The target was a bacterial putative pre-16S rRNA nuclease.

Target sequence: MGRILGIDYGEKRVGIAITNPLNIPMPLETVSSDRIMHRIEELLNEYEIDLIVVGNPMEGKRREMVERFIEKLKSNVKVKVVEWDESFTSRRAEEVMRKMKKKPSKDRGAVDRIAASIILEEYLSSN

Starting nanobody, numbered sequentially along the chain: EVQLVESGGGVVQPGGSLRLSCVASRITYRLFTMAWYRQTPGNQRDWLATILLAGFSLYADSVKGRFTVSRDNAKNTVYLQMNSLRPEDTALYYCRDEIRDYWGQGTLVTVSS

Modelled complex:
């Protein structure tokens, strides 16, 4: 019944995936990072979401940024928020980007939302 | 233990077609994101195509337009349709579970006159 939202949070862009009624992760959309909180609120009103899964990089500047996002998200939404350690996801995201012939134009919207769906696939395969 | 099992390999003439299949040995092992690779003797495994659980797919440039990856989630099966085969496509073809990092044993494709 409840859907699961997957988040690949980045400095400029955020990839979003959502499970369908058959519990299959679907790439949904890519939004700018400054719009992500508003967009999540819209999605929570539009869908019955039971869980938000956020990919969390292993270390570094990006990890700190994602952790601040997770703290903000937990303070602003009532649904459960879990982080998913990216040790495996980072490797997958890199492979997906390479395989999609990374665009030098910095337009990676499709890659971002595909990465979010892979995060959800990993979460579901382990839980 | 789960095994990925490829099938459909064989001998075909240049210009011919083959369809490979990949299944899990246990019905409770749901296939998620899956990929196809191939290997020639003395070389590393080359990535060919990836398909997500939702059906979105990616291809290596070397096979784009000739190979099609697909899946039937009701049958928990992933396929590789190979058309316009060339002698350089001769290789051992593997499916790989990209989420759990399992490989199949491979199925041999030989393209020769």

All structures and changes in binding described here are computational predictions, and none was observed in an experiment.

## Round 1: L53H and D101E

With L53H and D101E, the modelled interface deteriorated sharply. In the starting design, binder Leu53 in CDR2 lay against target Ile24 and Glu121, and its backbone formed a hydrogen bond to Glu121. Binder Asp101 in CDR3 only grazed target Arg92. The variant could not be placed reliably on the target. Exchanging a well-seated leucine for a polar ring seemed the likelier cause, but the two mutations were not separated. The starting design remained the current lead.

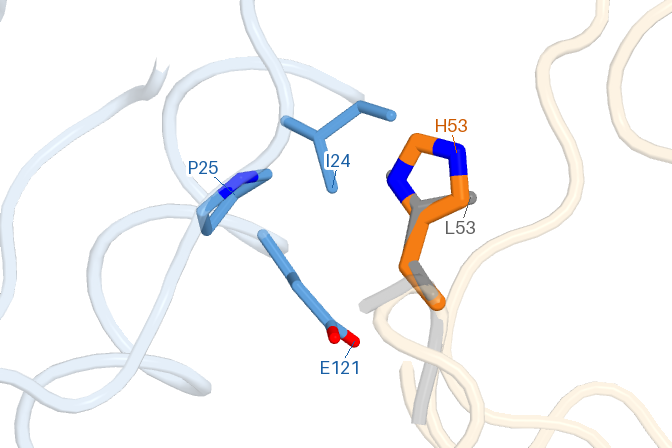
L53H beside target Ile24, Pro25 and Glu121, with the old side chain in gray, the new one in orange and target residues in blue. These views use one predicted model apiece and draw its polar contacts as dashes; the text counts only contacts that most of the models share.

## Round 2: R96Y and D97K

The CDR3 mutations R96Y and D97K gave a far poorer predicted binder. Binder Arg96 had made only marginal contact with target Glu95, and binder Asp97 had no consistent partner on the target, so the old contacts did little to explain why the variant lacked a dependable binding mode. Removing one charge and reversing the next may have disturbed the shape of the loop. Both mutations were dropped.

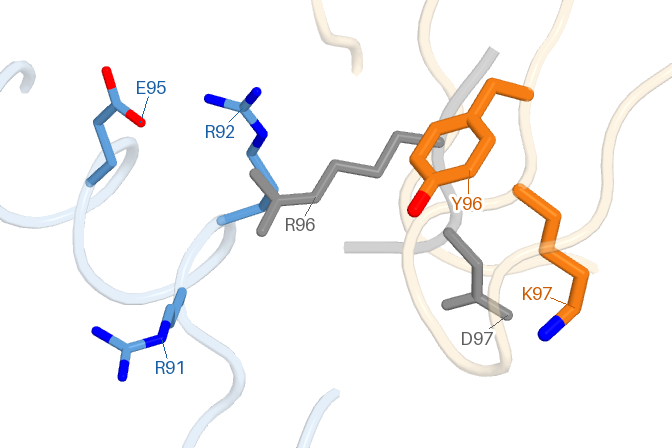
R96Y and D97K near target Arg91, Arg92 and Glu95.

## Round 3: L58R and E98F

Combining L58R with E98F made the modelled interface deteriorate. Binder Leu58 in CDR2 had rested on target Met100. Binder Glu98 in CDR3 had formed a salt bridge with target Lys99 and a backbone hydrogen bond to target Arg92, while lying close to the like charge of target Glu95. The variant's placement was uncertain. Arginine put a charge at a nonpolar contact and phenylalanine could not keep the salt bridge, so either might have been responsible, and neither was kept.

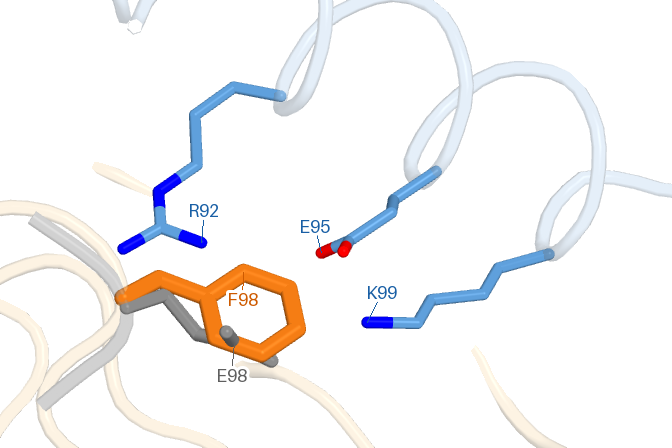
E98F near target Arg92, Glu95 and Lys99, with the variant overlaid on the earlier design's pose.

## Round 4: I99Y

I99Y left the modelled interface about as good as before. Binder Ile99 in CDR3 had lain against target Glu121 and Glu122. Tyrosine kept those contacts, reached target Ile118 and added a hydrogen bond to Glu121. Elsewhere, binder Leu52, Leu53 and Leu58 gained contacts with target Ile118, Pro25 and Lys99, respectively.

However, target Lys99 lost its hydrogen bond with binder Tyr37 and its salt bridge with binder Glu98, which also moved clear of the like-charged target Glu95. Gains and losses apparently cancelled, and the current lead kept Ile99.

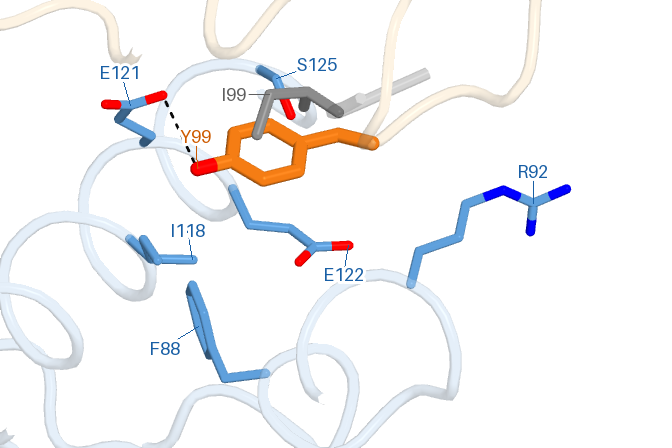
I99Y among target residues including Ile118, Glu121 and Glu122.

## Round 5: A54S

With A54S, the modelled interface improved. Binder Ala54 in CDR2 had touched Met26 on a target strand, and serine did the same, while nearby binder Leu52 gained a contact with target Ile118. No hydrogen bond appeared for the new hydroxyl, so the contacts explained the gain only in part. A small, more polar residue may have let the loop settle more favorably. This variant became the current lead.

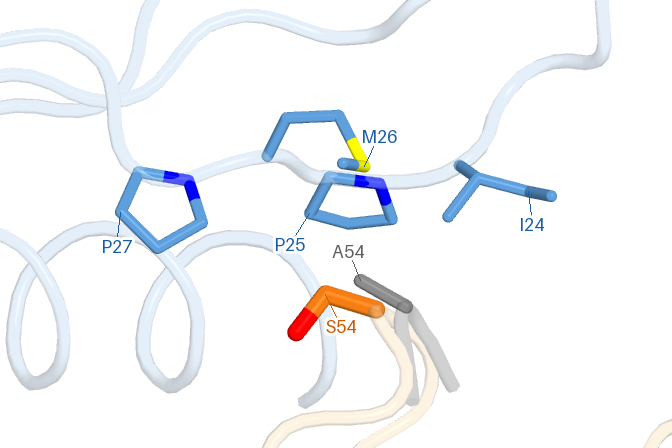
A54S beside target Ile24, Pro25, Met26 and Pro27.

## Round 6: L53N

L53N produced a much poorer predicted binder. In the current lead, the side chain of binder Leu53 fitted against target Ile24 and Pro25, as well as Glu121, which accepted its backbone hydrogen bond. With asparagine, no convincing arrangement of the complex emerged. Asparagine is close to leucine in size but ends in a polar amide, which suggested that this site needed nonpolar surface and that similar bulk was not enough. Leu53 stayed.

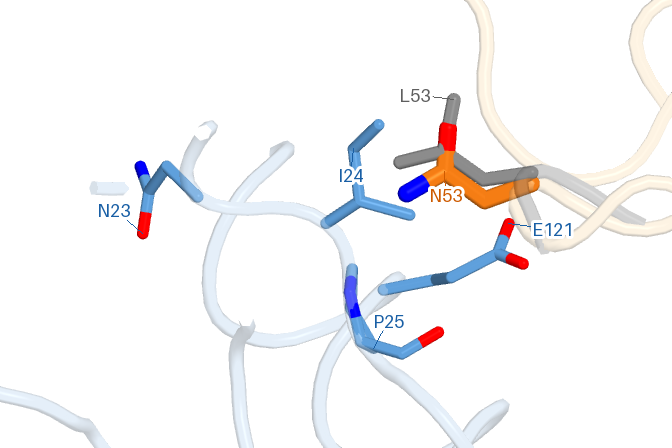
L53N near target Ile24, Pro25 and Glu121, with the variant superimposed on the earlier design's pose.

## Round 7: L52Y

The modelled interface deteriorated greatly with L52Y. Binder Leu52 in CDR2 had nestled against Ile114 and Ile118, a hydrophobic patch on a target helix. The tyrosine variant had no well-defined position on the target. Its long, rigid ring may have been too large for the space, or its hydroxyl poorly suited to the aliphatic surroundings. The current lead retained leucine.

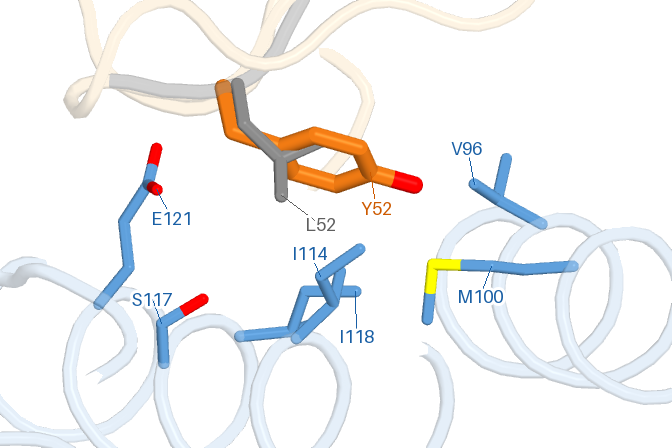
L52Y with surrounding target residues, including Ile114, Ser117 and Ile118.

## Round 8: L53I

L53I was neither a better nor a poorer predicted binder to any clear degree. Like the leucine it replaced, binder Ile53 contacted target Ile24, Pro25 and Glu121 and kept the backbone hydrogen bond to Glu121. Set beside the asparagine variant and the earlier pair containing histidine, this suggested that hydrophobic character mattered more here than the exact branching. The current lead was unchanged.

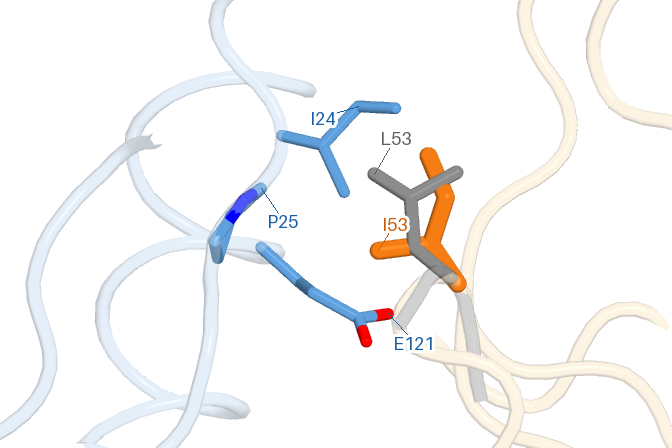
L53I against target Ile24, Pro25 and Glu121.

## Round 9: S54L and I99H

S54L together with I99H yielded a poorer predicted binder. The nanobody shifted on the target, and binder Leu54 met target Pro27 where serine had met Met26. Binder Ile99 had touched target Glu122 and made a backbone hydrogen bond to target Ser90. Histidine instead lay against target Ser90, Glu122 and Ser125, with hydrogen bonds to Glu122 and Ser126.

In the new pose, binder Trp47 left target Lys99 and joined binder Thr50 against target Arg92, while binder Thr33 formed a hydrogen bond to target Glu122. The new polar contacts apparently did not make up for the displacement. Either mutation could have caused it, and both were discarded.

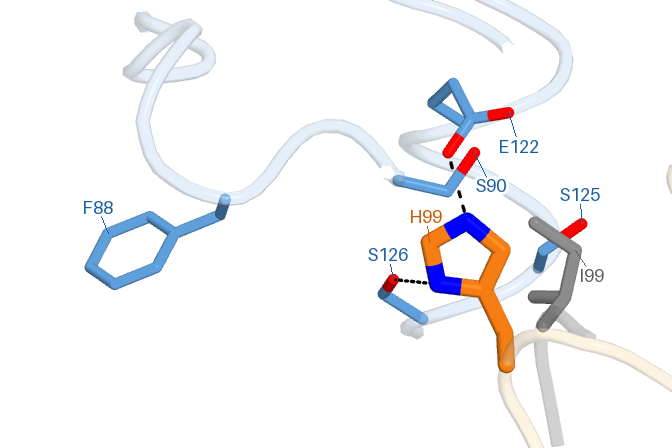
I99H near target Ser90, Glu122, Ser125 and Ser126, with the old binder overlaid on the new pose.

## Round 10: T33I and E98Q

T33I and E98Q together made a better predicted binder. Binder Thr33 in CDR1 had bonded to target Glu121 through both its side chain and its backbone. Isoleucine gave up the side-chain hydrogen bond, kept the backbone one, and pressed against target Ile118 and Glu121, extending the nonpolar contact with that helix.

In the current lead, binder Glu98 had rested on target Arg92 and made backbone hydrogen bonds to target Ser90 and Ala93. Glutamine instead formed hydrogen bonds to target Glu95 and the backbone of Arg92, and touched target Val96. A neutral amide can donate a hydrogen bond to a carboxylate that would repel glutamate. Both changes were chemically plausible, but neither could be credited alone. The pair was carried forward in the current lead.

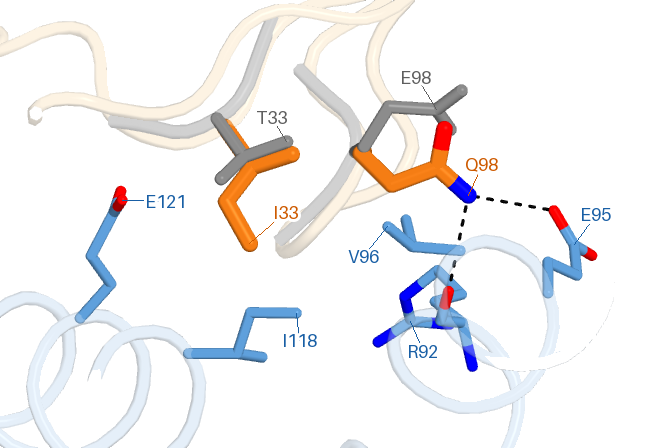
E98Q and T33I with target Arg92, Glu95, Val96, Ile118 and Glu121.

## Round 11: F32Y and R100K

After F32Y and R100K, the modelled interface deteriorated severely. Binder Phe32 in CDR1 had sat against target Glu121, Leu124 and Ser125, and tyrosine touched the same residues. Binder Arg100 in CDR3 had only brushed target Arg92 and Ser125, whereas lysine formed a hydrogen bond to the backbone of Ser125. These contacts did not account for so large a decline. Neither mutation was adopted.

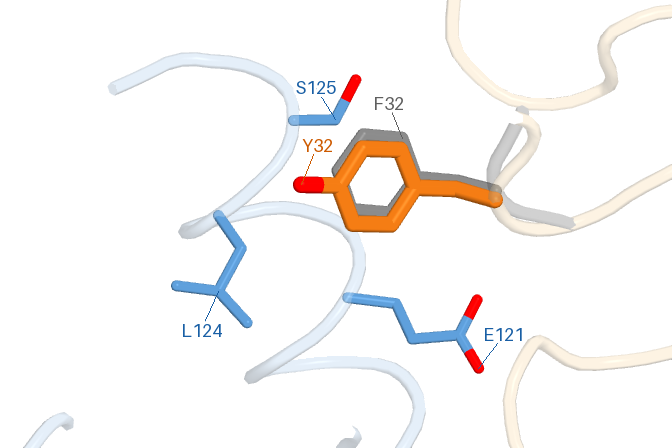
F32Y beside target Glu121, Leu124 and Ser125.

## Round 12: F32Y and Q98E

Pairing F32Y with the reversion Q98E gave a poorer predicted binder. Binder Tyr32 again kept the contacts of phenylalanine. Binder Glu98 lost glutamine's hydrogen bonds to target Glu95 and the Arg92 backbone, along with its contact with Val96. It returned to resting on target Arg92, with a backbone hydrogen bond to Ser90.

The salt bridge between binder Arg96 and target Glu95 also disappeared, as did the links from the binder's Ile99 backbone and Asp101 to target Arg92. Binder Lys64 came near the like charge of target Lys103. These losses were consistent with glutamine organizing the CDR3 contacts, although F32Y confounded the comparison. The current lead stood.

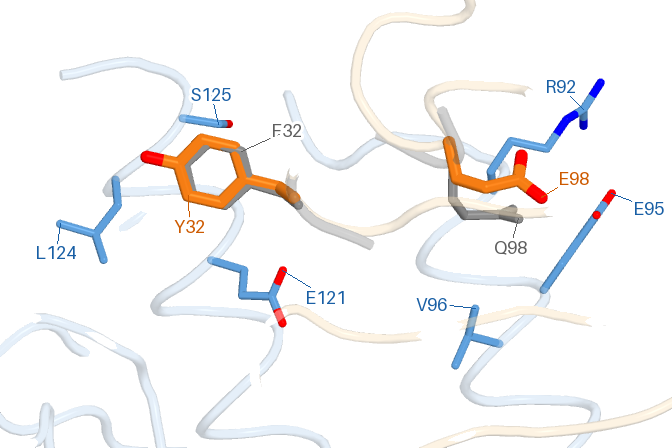
F32Y and Q98E with target Arg92, Glu95, Val96, Glu121, Leu124 and Ser125.

## Round 13: T50S and S54R

A far poorer predicted binder resulted from T50S and S54R, both in CDR2. Binder Thr50 had touched target Val96, and binder Ser54 target Met26. The variant could not be positioned with any certainty. Serine lacked the threonine methyl group that could meet valine, while arginine brought bulk and charge to a position where small residues had fitted. Either could have contributed, and both were set aside.

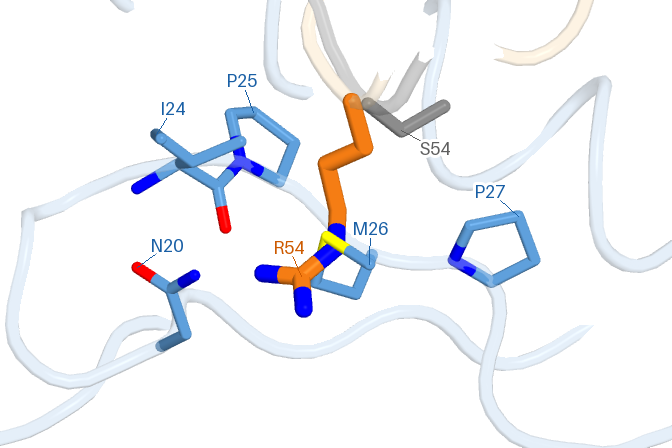
S54R near target Ile24, Pro25, Met26 and Pro27, with the variant overlaid on the earlier design's pose.

## Round 14: L58Y and I99K

L58Y with I99K caused a large deterioration of the modelled interface. Binder Leu58 had contacted target Met100. Binder Ile99 had lain along target Glu121, Glu122 and Ser125, with its backbone bonded to Arg92. Although lysine might have seemed a good partner for the glutamates, no reliable complex was predicted. It may have fitted that surface less well than isoleucine, or tyrosine may have crowded target Met100. The current lead kept both original residues.

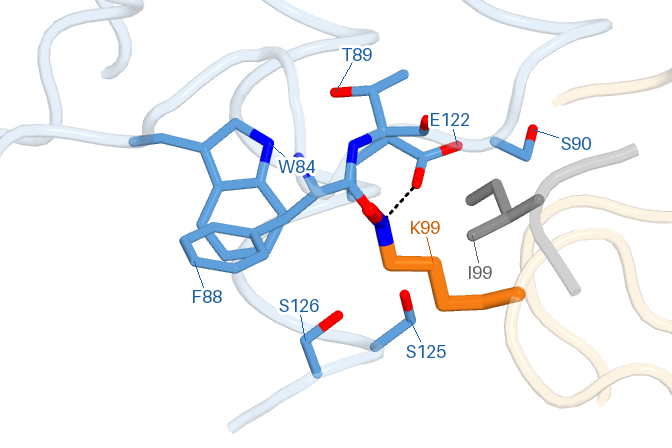
I99K among target residues including Phe88, Ser90, Glu122 and Ser125.

## Round 15: I33R and S54V

The variant carrying I33R and S54V was a much poorer predicted binder. Binder Ile33 had covered target Ile118 and made a backbone hydrogen bond to Glu121, while binder Ser54 had adjoined target Met26. How the variant would dock remained unresolved. Arginine may have been too long and too polar to sit beside Ile118, and branched valine may have crowded the Met26 site. Their effects could not be told apart, and neither was retained.

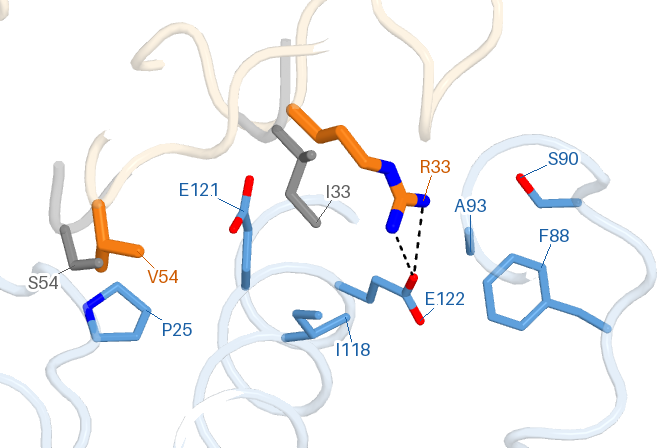
I33R and S54V with target residues including Pro25, Ile118, Glu121 and Glu122.

## Round 16: F32Y

On its own, F32Y made the modelled interface deteriorate. Binder Tyr32 touched target Glu121, Leu124 and Ser125 just as phenylalanine had, so the contacts offered no clear cause. The added hydroxyl may have been partly shielded from water without gaining a partner. This result suggested that R100K had deepened the decline in round 11. It also left the cost of Q98E in round 12 uncertain, since F32Y alone gave a comparable outcome. Phe32 was kept.

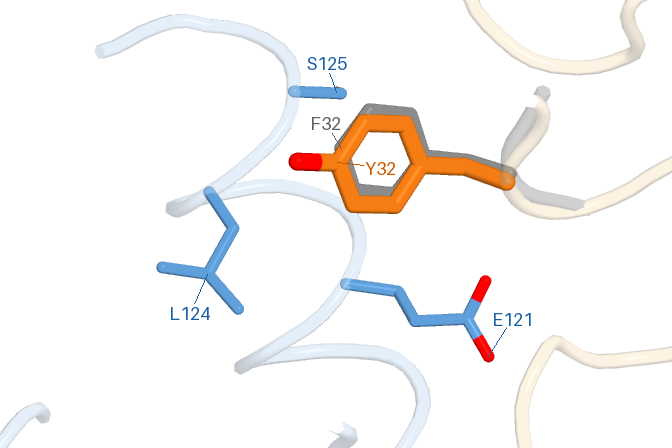
F32Y against target Glu121, Leu124 and Ser125.

## The final design

The best design overall came from round 10 and carried T33I, A54S and E98Q. It was a far better predicted binder than the starting nanobody, and its interface was modelled with confidence.

Final sequence: EVQLVESGGGVVQPGGSLRLSCVASRITYRLFIMAWYRQTPGNQRDWLATILLSGFSLYADSVKGRFTVSRDNAKNTVYLQMNSLRPEDTALYYCRDQIRDYWGQGTLVTVSS

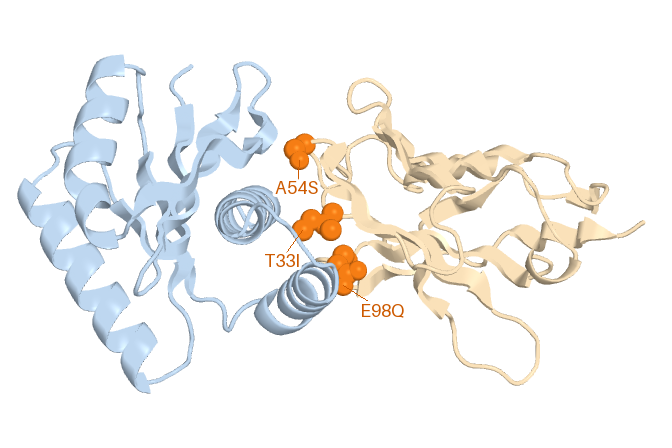
The whole final complex, with the target in pale blue, the binder in pale orange and the side chains that differ from the start as orange spheres.

## What the target wanted from a binder

The predictions favored nonpolar side chains around the target helix bearing Ile118 and Glu121: phenylalanine at binder position 32, leucine at 52 and, as part of a paired change, isoleucine at 33. Position 53 suited leucine or isoleucine against target Ile24 and Pro25. Target Glu121 was held by backbone hydrogen bonds from binder positions 33 and 53. Beside target Met26, position 54 did best with a small serine, and position 99 accommodated isoleucine or tyrosine along target Glu121 and Glu122.

Around target Arg92 and Glu95, the favored design used polar CDR3 contacts, with a neutral glutamine at 98 and a salt bridge from Arg96. Binder Trp47, Thr50, Phe56 and Leu58 covered target Lys99, Val96 and Met100. Binder Arg30 bonded to the backbone of target Asn23, and binder Tyr59 and Asp61 engaged target Lys103.

The clearest things the predictions disfavored were tyrosine at binder position 32 or 52 and asparagine at 53. Larger residues at 54, arginine at 33, histidine or lysine at 99, and replacements at 50, 58, 96, 97, 100 and 101 also accompanied poorer predicted binding, but only in pairs, so they warranted caution more than exclusion.